The binder covered a largely helical surface of an excisionase family DNA binding domain-containing protein from Actinomycetes. One part displayed tryptophans and other hydrophobic side chains near the N-terminus, and another was a leucine-rich C-terminal helix edged with charges.

Target sequence: METPSAWEDRLARWQNELQLFEQLEGTPWVTLAKAEAETGVSRSALRSWYRNGEIQSRLVDGPNGPQRLVRLDAVIERAAASPRIQRRAEREVSLEAQVTLLRHRVDQLELRLAALERK

Starting sequence of the 93-residue minibinder: SEEERRARRKLYFALESFVDMVNEMREEGASEEEIMQVMVRAKEEVKERFSNPEHQELAMRIIVKAAEGGLSPVEVLKMFVEDLERRIKRAEA

Predicted complex (target, then binder):
Amino acid sequence: METPSAWEDRLARWQNELQLFEQLEGTPWVTLAKAEAETGVSRSALRSWYRNGEIQSRLVDGPNGPQRLVRLDAVIERAAASPRIQRRAEREVSLEAQVTLLRHRVDQLELRLAALERK
Amino acid sequence: SEEERRARRKLYFALESFVDMVNEMREEGASEEEIMQVMVRAKEEVKERFSNPEHQELAMRIIVKAAEGGLSPVEVLKMFVEDLERRIKRAEA
């Protein structure tokens, strides 16, 4: 039986996420990695939630195999209802707040750059 | 343009995702050789996916920094802010 290299598997998943990002732009669906990055909810919790039907999910074919997607808005809503996740988020407020502020700053700078490029 | 914005958003996602991957590999005990292999392949992928030389330059810088010592999500976003501020200064001059 083949034992896949850990780094080769991870590289393949990264490549697959890039391809899916292109396909998913403008939709409410995100990978578990993206959901974790956006919300701070662990992948273990995300898996529990979609397996229990507490958040919407779907399985899609990716170039390197099946990929689980979840709705970002459902993850946010479910996290708000979770006392354990809320307590964890409160402990990490300054890091999460910094990420949120920096993402907004990136968005604002992108709009400003686009306006300048229209000249 | 909208096309430039889409390409830049795709690039930023690719770089954030790459940094997360390398950080997880380190947490799981990946060797420096394994991280080097991932870095080499990521450089090739960026050259194939992104034709804009400025996008490639930013990508190379972030990929190398992540592989050498790691980058936090905050540090990556700050690098994006710095890149955009530099571009805005050029466009205003």

All structures and outcomes here were computed, and none was checked by experiment. Each mutant was compared with the parent sequence, meaning the best binder up to that point.

## Mutant 1

R9H+M21Q+Q37Y+V81Y was strongly disfavored by the calculation, and no reliable complex emerged. In the parent sequence, Met21 lay against target Arg10 and Trp14, and Val81 against target Arg105 and Leu109. Added polarity at the first site or bulk at the second may have hurt.

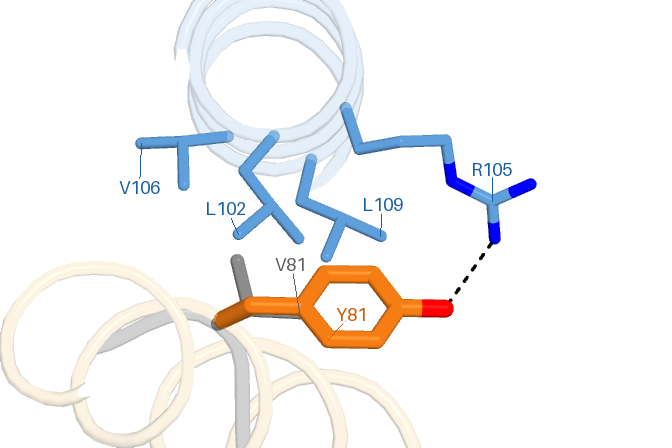
V81Y near target Arg105 and Leu109, with the old side chain gray, the new one orange and target residues blue. Each close-up shows one of several predicted models, with close polar atoms joined by dashes; the text goes by what most predictions agree on, which may be fewer bonds.

## Mutant 2

With R6D+E28I+E34D+V74F, the modelled interface deteriorated sharply, leaving the binder's placement uncertain. Isoleucine could not reproduce Glu28's salt bridge to target Arg10, and phenylalanine may have crowded the spot Val74 filled beside target Leu95 and Leu102.

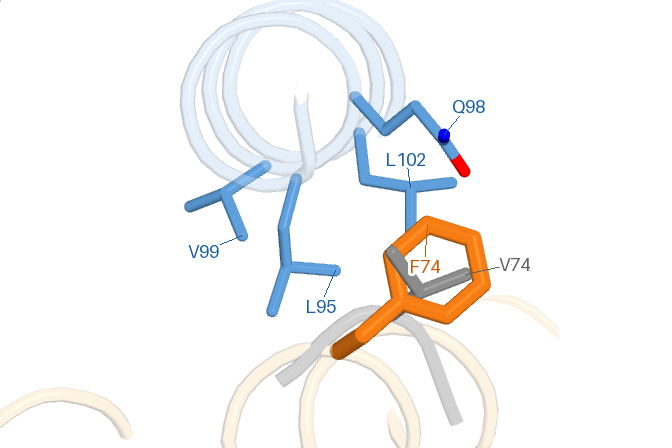
V74F beside target Leu95 and Leu102.

## Mutant 3

The predicted effect of R6N+R41L+I88Y was negative. Leu41 still met target Trp7 and Leu11. Tyr88 gained a hydrogen bond to target Arg112, but both it and binder Val81 lost touch with target Leu109, suggesting that the ring disturbed the packing between helices.

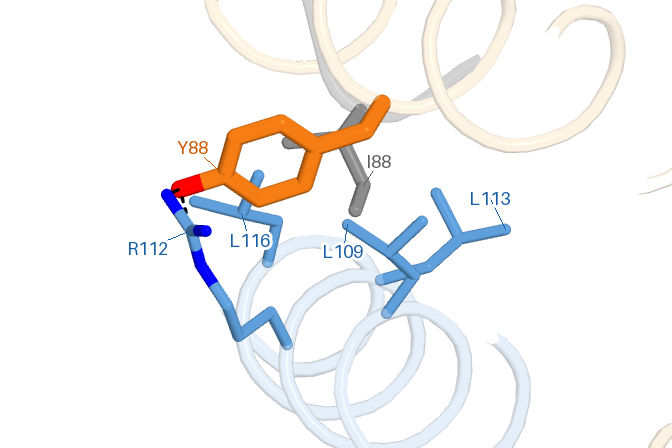
I88Y among target Leu109, Arg112, Leu113 and Leu116.

## Mutant 4

F18L+R41K+E92F was expected to reduce affinity, and its docking was uncertain. The mutations removed the binder's aromatic ring from beside target Trp14 and the Glu92 carboxylate that had paired with target Arg112. Either loss could have mattered.

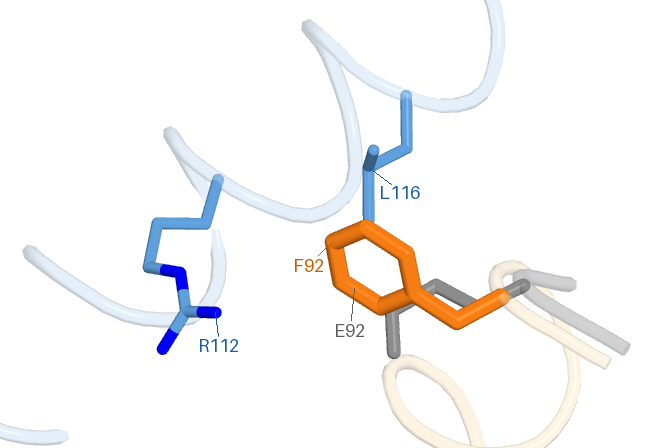
E92F near target Arg112 and Leu116.

## Mutant 5

E4G+V81L+L84M left the modelled interface about as good as before. Gly4 removed a negative charge close to target Glu117. Leu81 picked up target Val106 as Met84 let it go, while binder Glu85 lost its salt bridge to target Arg105. Gains and losses apparently balanced.

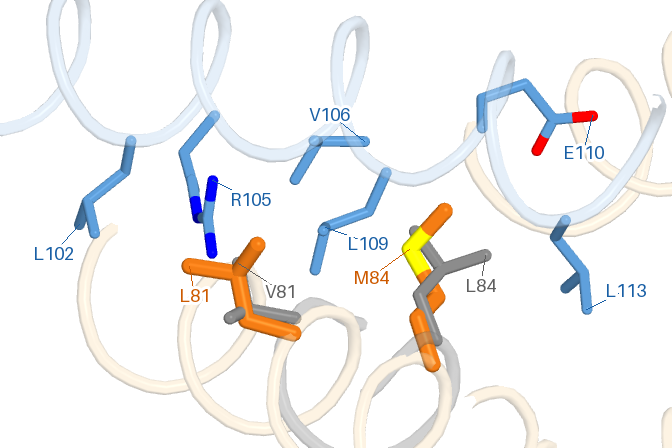
V81L+L84M along target Arg105, Val106, Leu109 and Glu110.

## Mutant 6

The calculation was essentially indifferent to V38I+L77Q+L84V. The longer Ile38 added target Leu11 to its contact with Trp7, and Val84 traded target Val106 for Leu113. Although polar, Gln77 kept the leucine's neighbors, target Val99, Leu102 and Arg103.

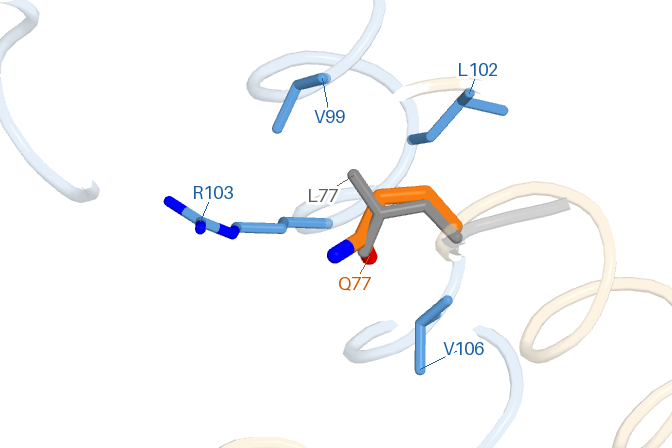
L77Q facing target Val99, Leu102 and Arg103.

## Mutant 7

For R9N+E45Y, the predicted effect was neutral. Tyr45 extended to target Leu18 but gave up the hydrogen bond to target Gln15, and Asn9 lost the salt bridge to target Glu110. Extra packing may have offset the missing polar contacts.

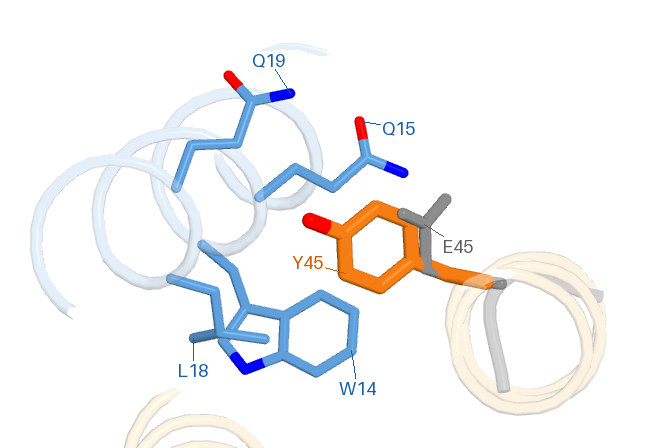
E45Y beside target Trp14, Gln15 and Leu18.

## Mutant 8

R8W+F13E was expected to reduce affinity greatly, and it yielded no trustworthy binding geometry. Phe13 had nestled among target Glu17, Leu18, Phe21 and Lys34, so glutamate would bring charge to a partly hydrophobic site beside another acid. Trp8 also forfeited a salt bridge to target Glu110.

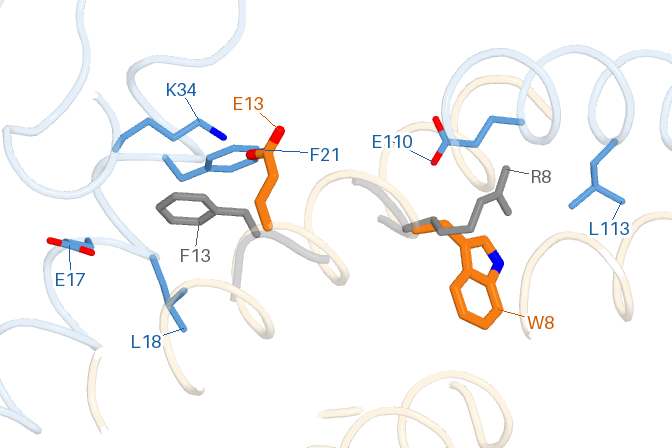
R8W+F13E laid onto the parent's pose, with target Glu17, Leu18, Phe21, Lys34 and Glu110.

## Mutant 9

The calculation heavily disfavored E4M+Y12D+F18E+E85S and could not place it confidently. Acids replaced the binder rings that had covered target Val106 and Trp14, and burying such charges is usually costly. Ser85 also lacked the charge to pair with target Arg105.

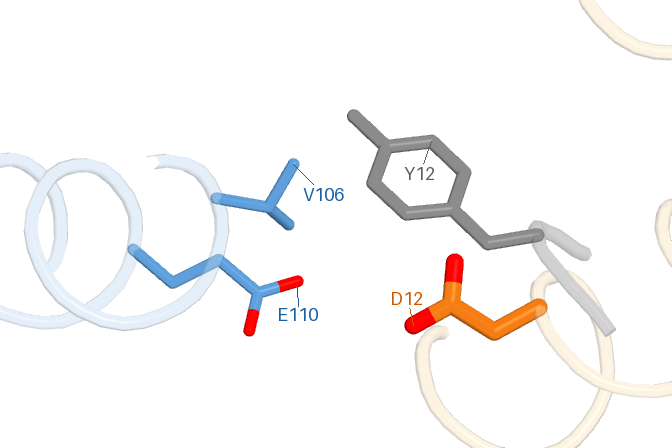
Y12D laid onto the parent's pose, near target Val106 and Glu110.

## Mutant 10

The modelled interface deteriorated with A14N+A91L. Asn14 added a hydrogen bond to the backbone of target Leu18, and Leu91 stayed on target Leu116, but binder Arg8 lost its salt bridge to target Glu110. Larger side chains at these alanine sites may have shifted the fit.

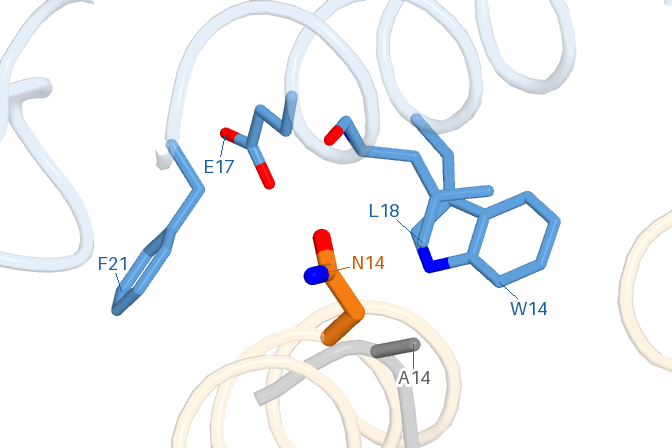
A14N near target Trp14 and Leu18.

## Mutant 11

R8F+F18W had a negative predicted effect. Phe8 exchanged the salt bridge to target Glu110 for packing against that residue and Val106, while Trp18 reached nothing beyond target Trp14. New polar contacts elsewhere apparently did not compensate.

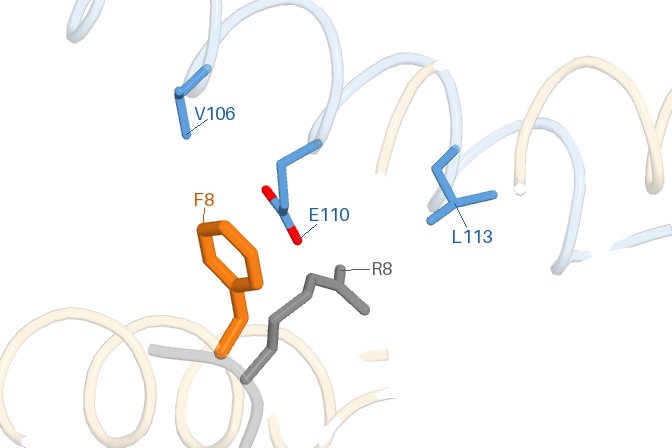
R8F beside target Val106 and Glu110.

## Mutant 12

With K10L+D20S the modelled interface improved, and this became the parent sequence. Leu10 surrendered lysine's salt bridge to target Glu22 but added target Leu18 to its packing on Phe21 and Glu22, plausibly suiting that hydrophobic patch. Ser20 made no consistent contact, though removing its predecessor's charge could have contributed.

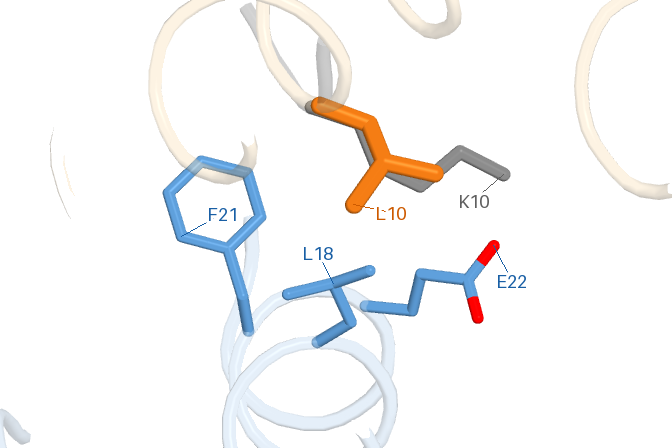
K10L against target Leu18, Phe21 and Glu22.

## Mutant 13

E16L+Q37M+P73L+K78E was expected to enhance affinity and was carried forward. Leu16 left target Arg103 for Ala37, Leu73 packed against target Glu36, and binder Ser20 now hydrogen-bonded to that glutamate. Met37 and Glu78 kept their old partners, target Trp7 and Leu102. Wider coverage around target Ala37 was a plausible source of the gain.

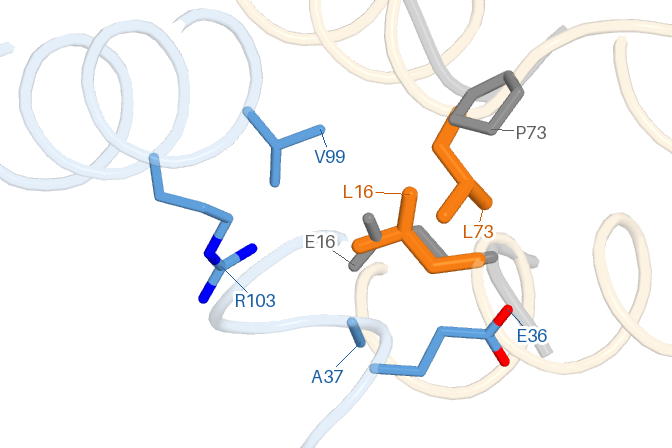
E16L+P73L near target Glu36, Ala37, Val99 and Arg103.

## Mutant 14

The calculation disfavored E24G+E92Q. Gly24 lost salt bridges to target Arg10 and Arg47, and Gln92 lost one to target Arg112 while still touching Leu116. Glycine may also have loosened the binder's first helix.

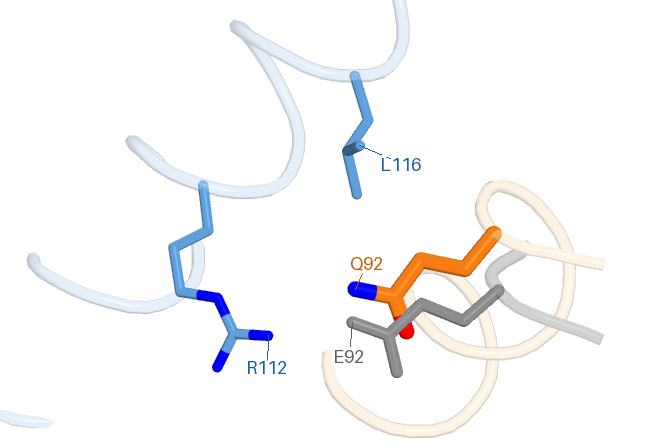
E92Q beside target Arg112 and Leu116.

## Mutant 15

F13W+F80Y made little difference to predicted affinity, so the parent sequence stayed. Trp13 kept target Phe21 and Lys34 and reached Ala37, but lost Glu17, Leu18 and Ala33. Tyr80 settled against target Val106 and hydrogen-bonded to target Glu110, perhaps evening the balance.

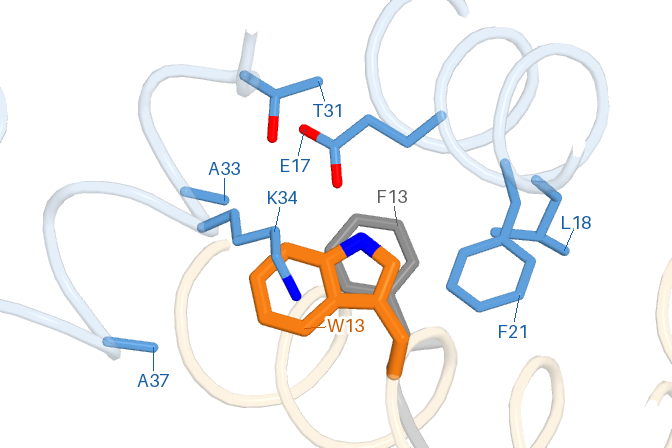
F13W among target Leu18, Phe21, Lys34 and Ala37.

## Mutant 16

For S20Y+R49W+V74W+R87Y, the predicted effect was negative. Trp49 and Trp74 reached additional target residues, Gln19 and Leu95, but Tyr20 lost the hydrogen bond to target Glu36. Binder Phe13 and Leu16 also parted from target Ala33 and Ala37, as though the added bulk had displaced them.

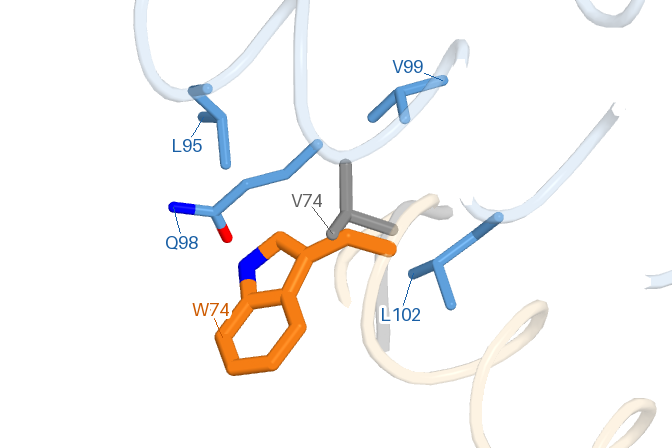
V74W near target Leu95 and Leu102.

## Mutant 17

Y12A+L71M+D83F was favored by the calculation and became the parent sequence. Ala12 gave up tyrosine's packing on target Val106 and Glu110, while Met71 and Phe83 made no lasting target contact. Binder Arg8 gained packing on target Glu110 and Leu113 and a salt bridge to Glu117. Removing the ring may have made room, although the contacts alone did not establish the cause.

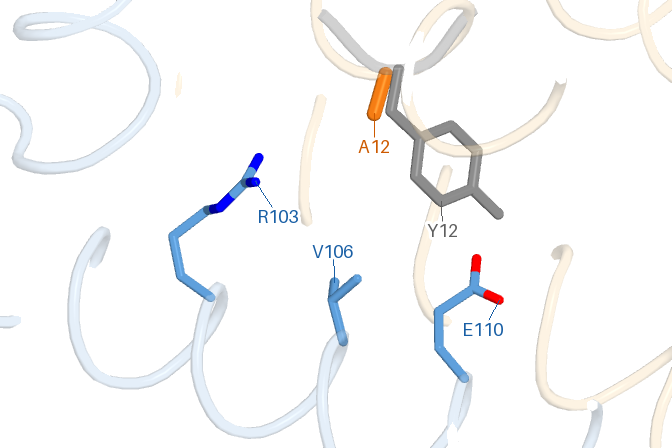
Y12A near target Arg103, Val106 and Glu110.

## Mutant 18

E2M+R9A+L10M+E24S made the modelled interface deteriorate markedly. Met10 kept leucine's partners, but Ala9 lost a salt bridge to target Glu25, and Ser24 replaced bridges to target Arg10 and Arg43 with a hydrogen bond to Arg10. The missing charge pairs were the likeliest explanation.

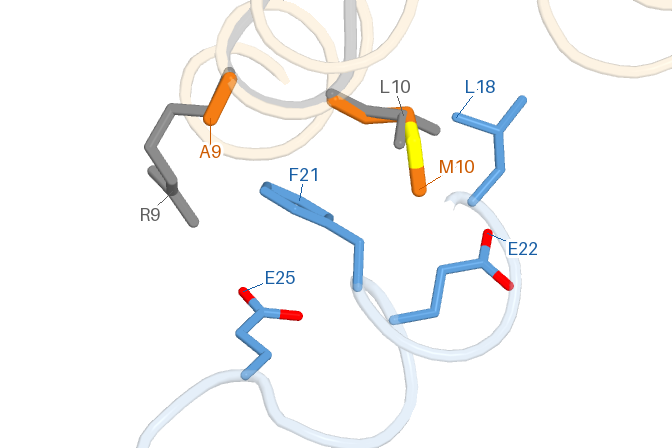
R9A+L10M near target Leu18, Phe21, Glu22 and Glu25.

## What the predictions favored

Mutant 17 was the best design overall, with a confidently modelled interface predicted to be far better than the starting one. It carried K10L+Y12A+E16L+D20S+Q37M+L71M+P73L+K78E+D83F.

Final sequence: SEEERRARRLLAFALLSFVSMVNEMREEGASEEEIMMVMVRAKEEVKERFSNPEHQELAMRIIVKAAEGGMSLVEVLEMFVEFLERRIKRAEA

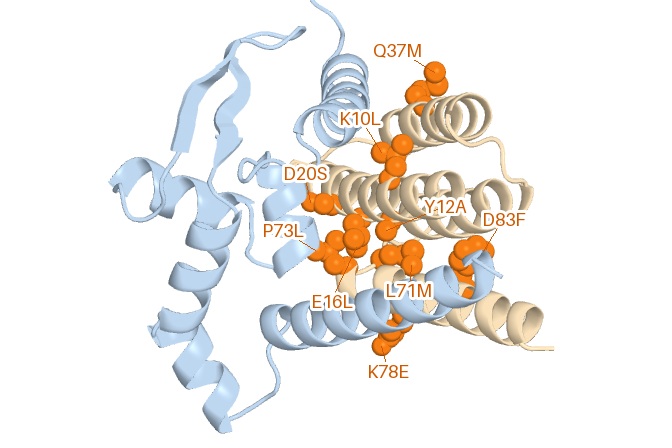
The final complex, with the target pale blue, the binder pale orange and side chains that differ from the start as orange spheres.

Because mutations always came in groups, preferences at single positions remained inferences. The predictions favored hydrophobic cover for the target's N-terminal region: binder Phe18 and Met21 on target Trp14, binder Met25, Met37 and Val38 on target Trp7, and binder Leu10 and an aromatic residue 13 on target Phe21. Binder Leu16, Ser20 and Leu73 extended that cover to target Glu36 and Ala37.

Along the target's C-terminal helix, the calculation favored medium-sized aliphatic side chains at binder positions 74, 81, 84 and 88, with some latitude at 81 and 84. Around the edges it favored complementary charges: binder Glu24 and Glu28 for target Arg10, binder Glu92 for target Arg112, and binder Arg8 for target Glu110 and Glu117.

The changes to avoid, judging from the disfavored mutants, were acids at binder positions 13 and 18, large rings at 74, 81 and 88, and loss of the charges at 8, 24, 28 and 92.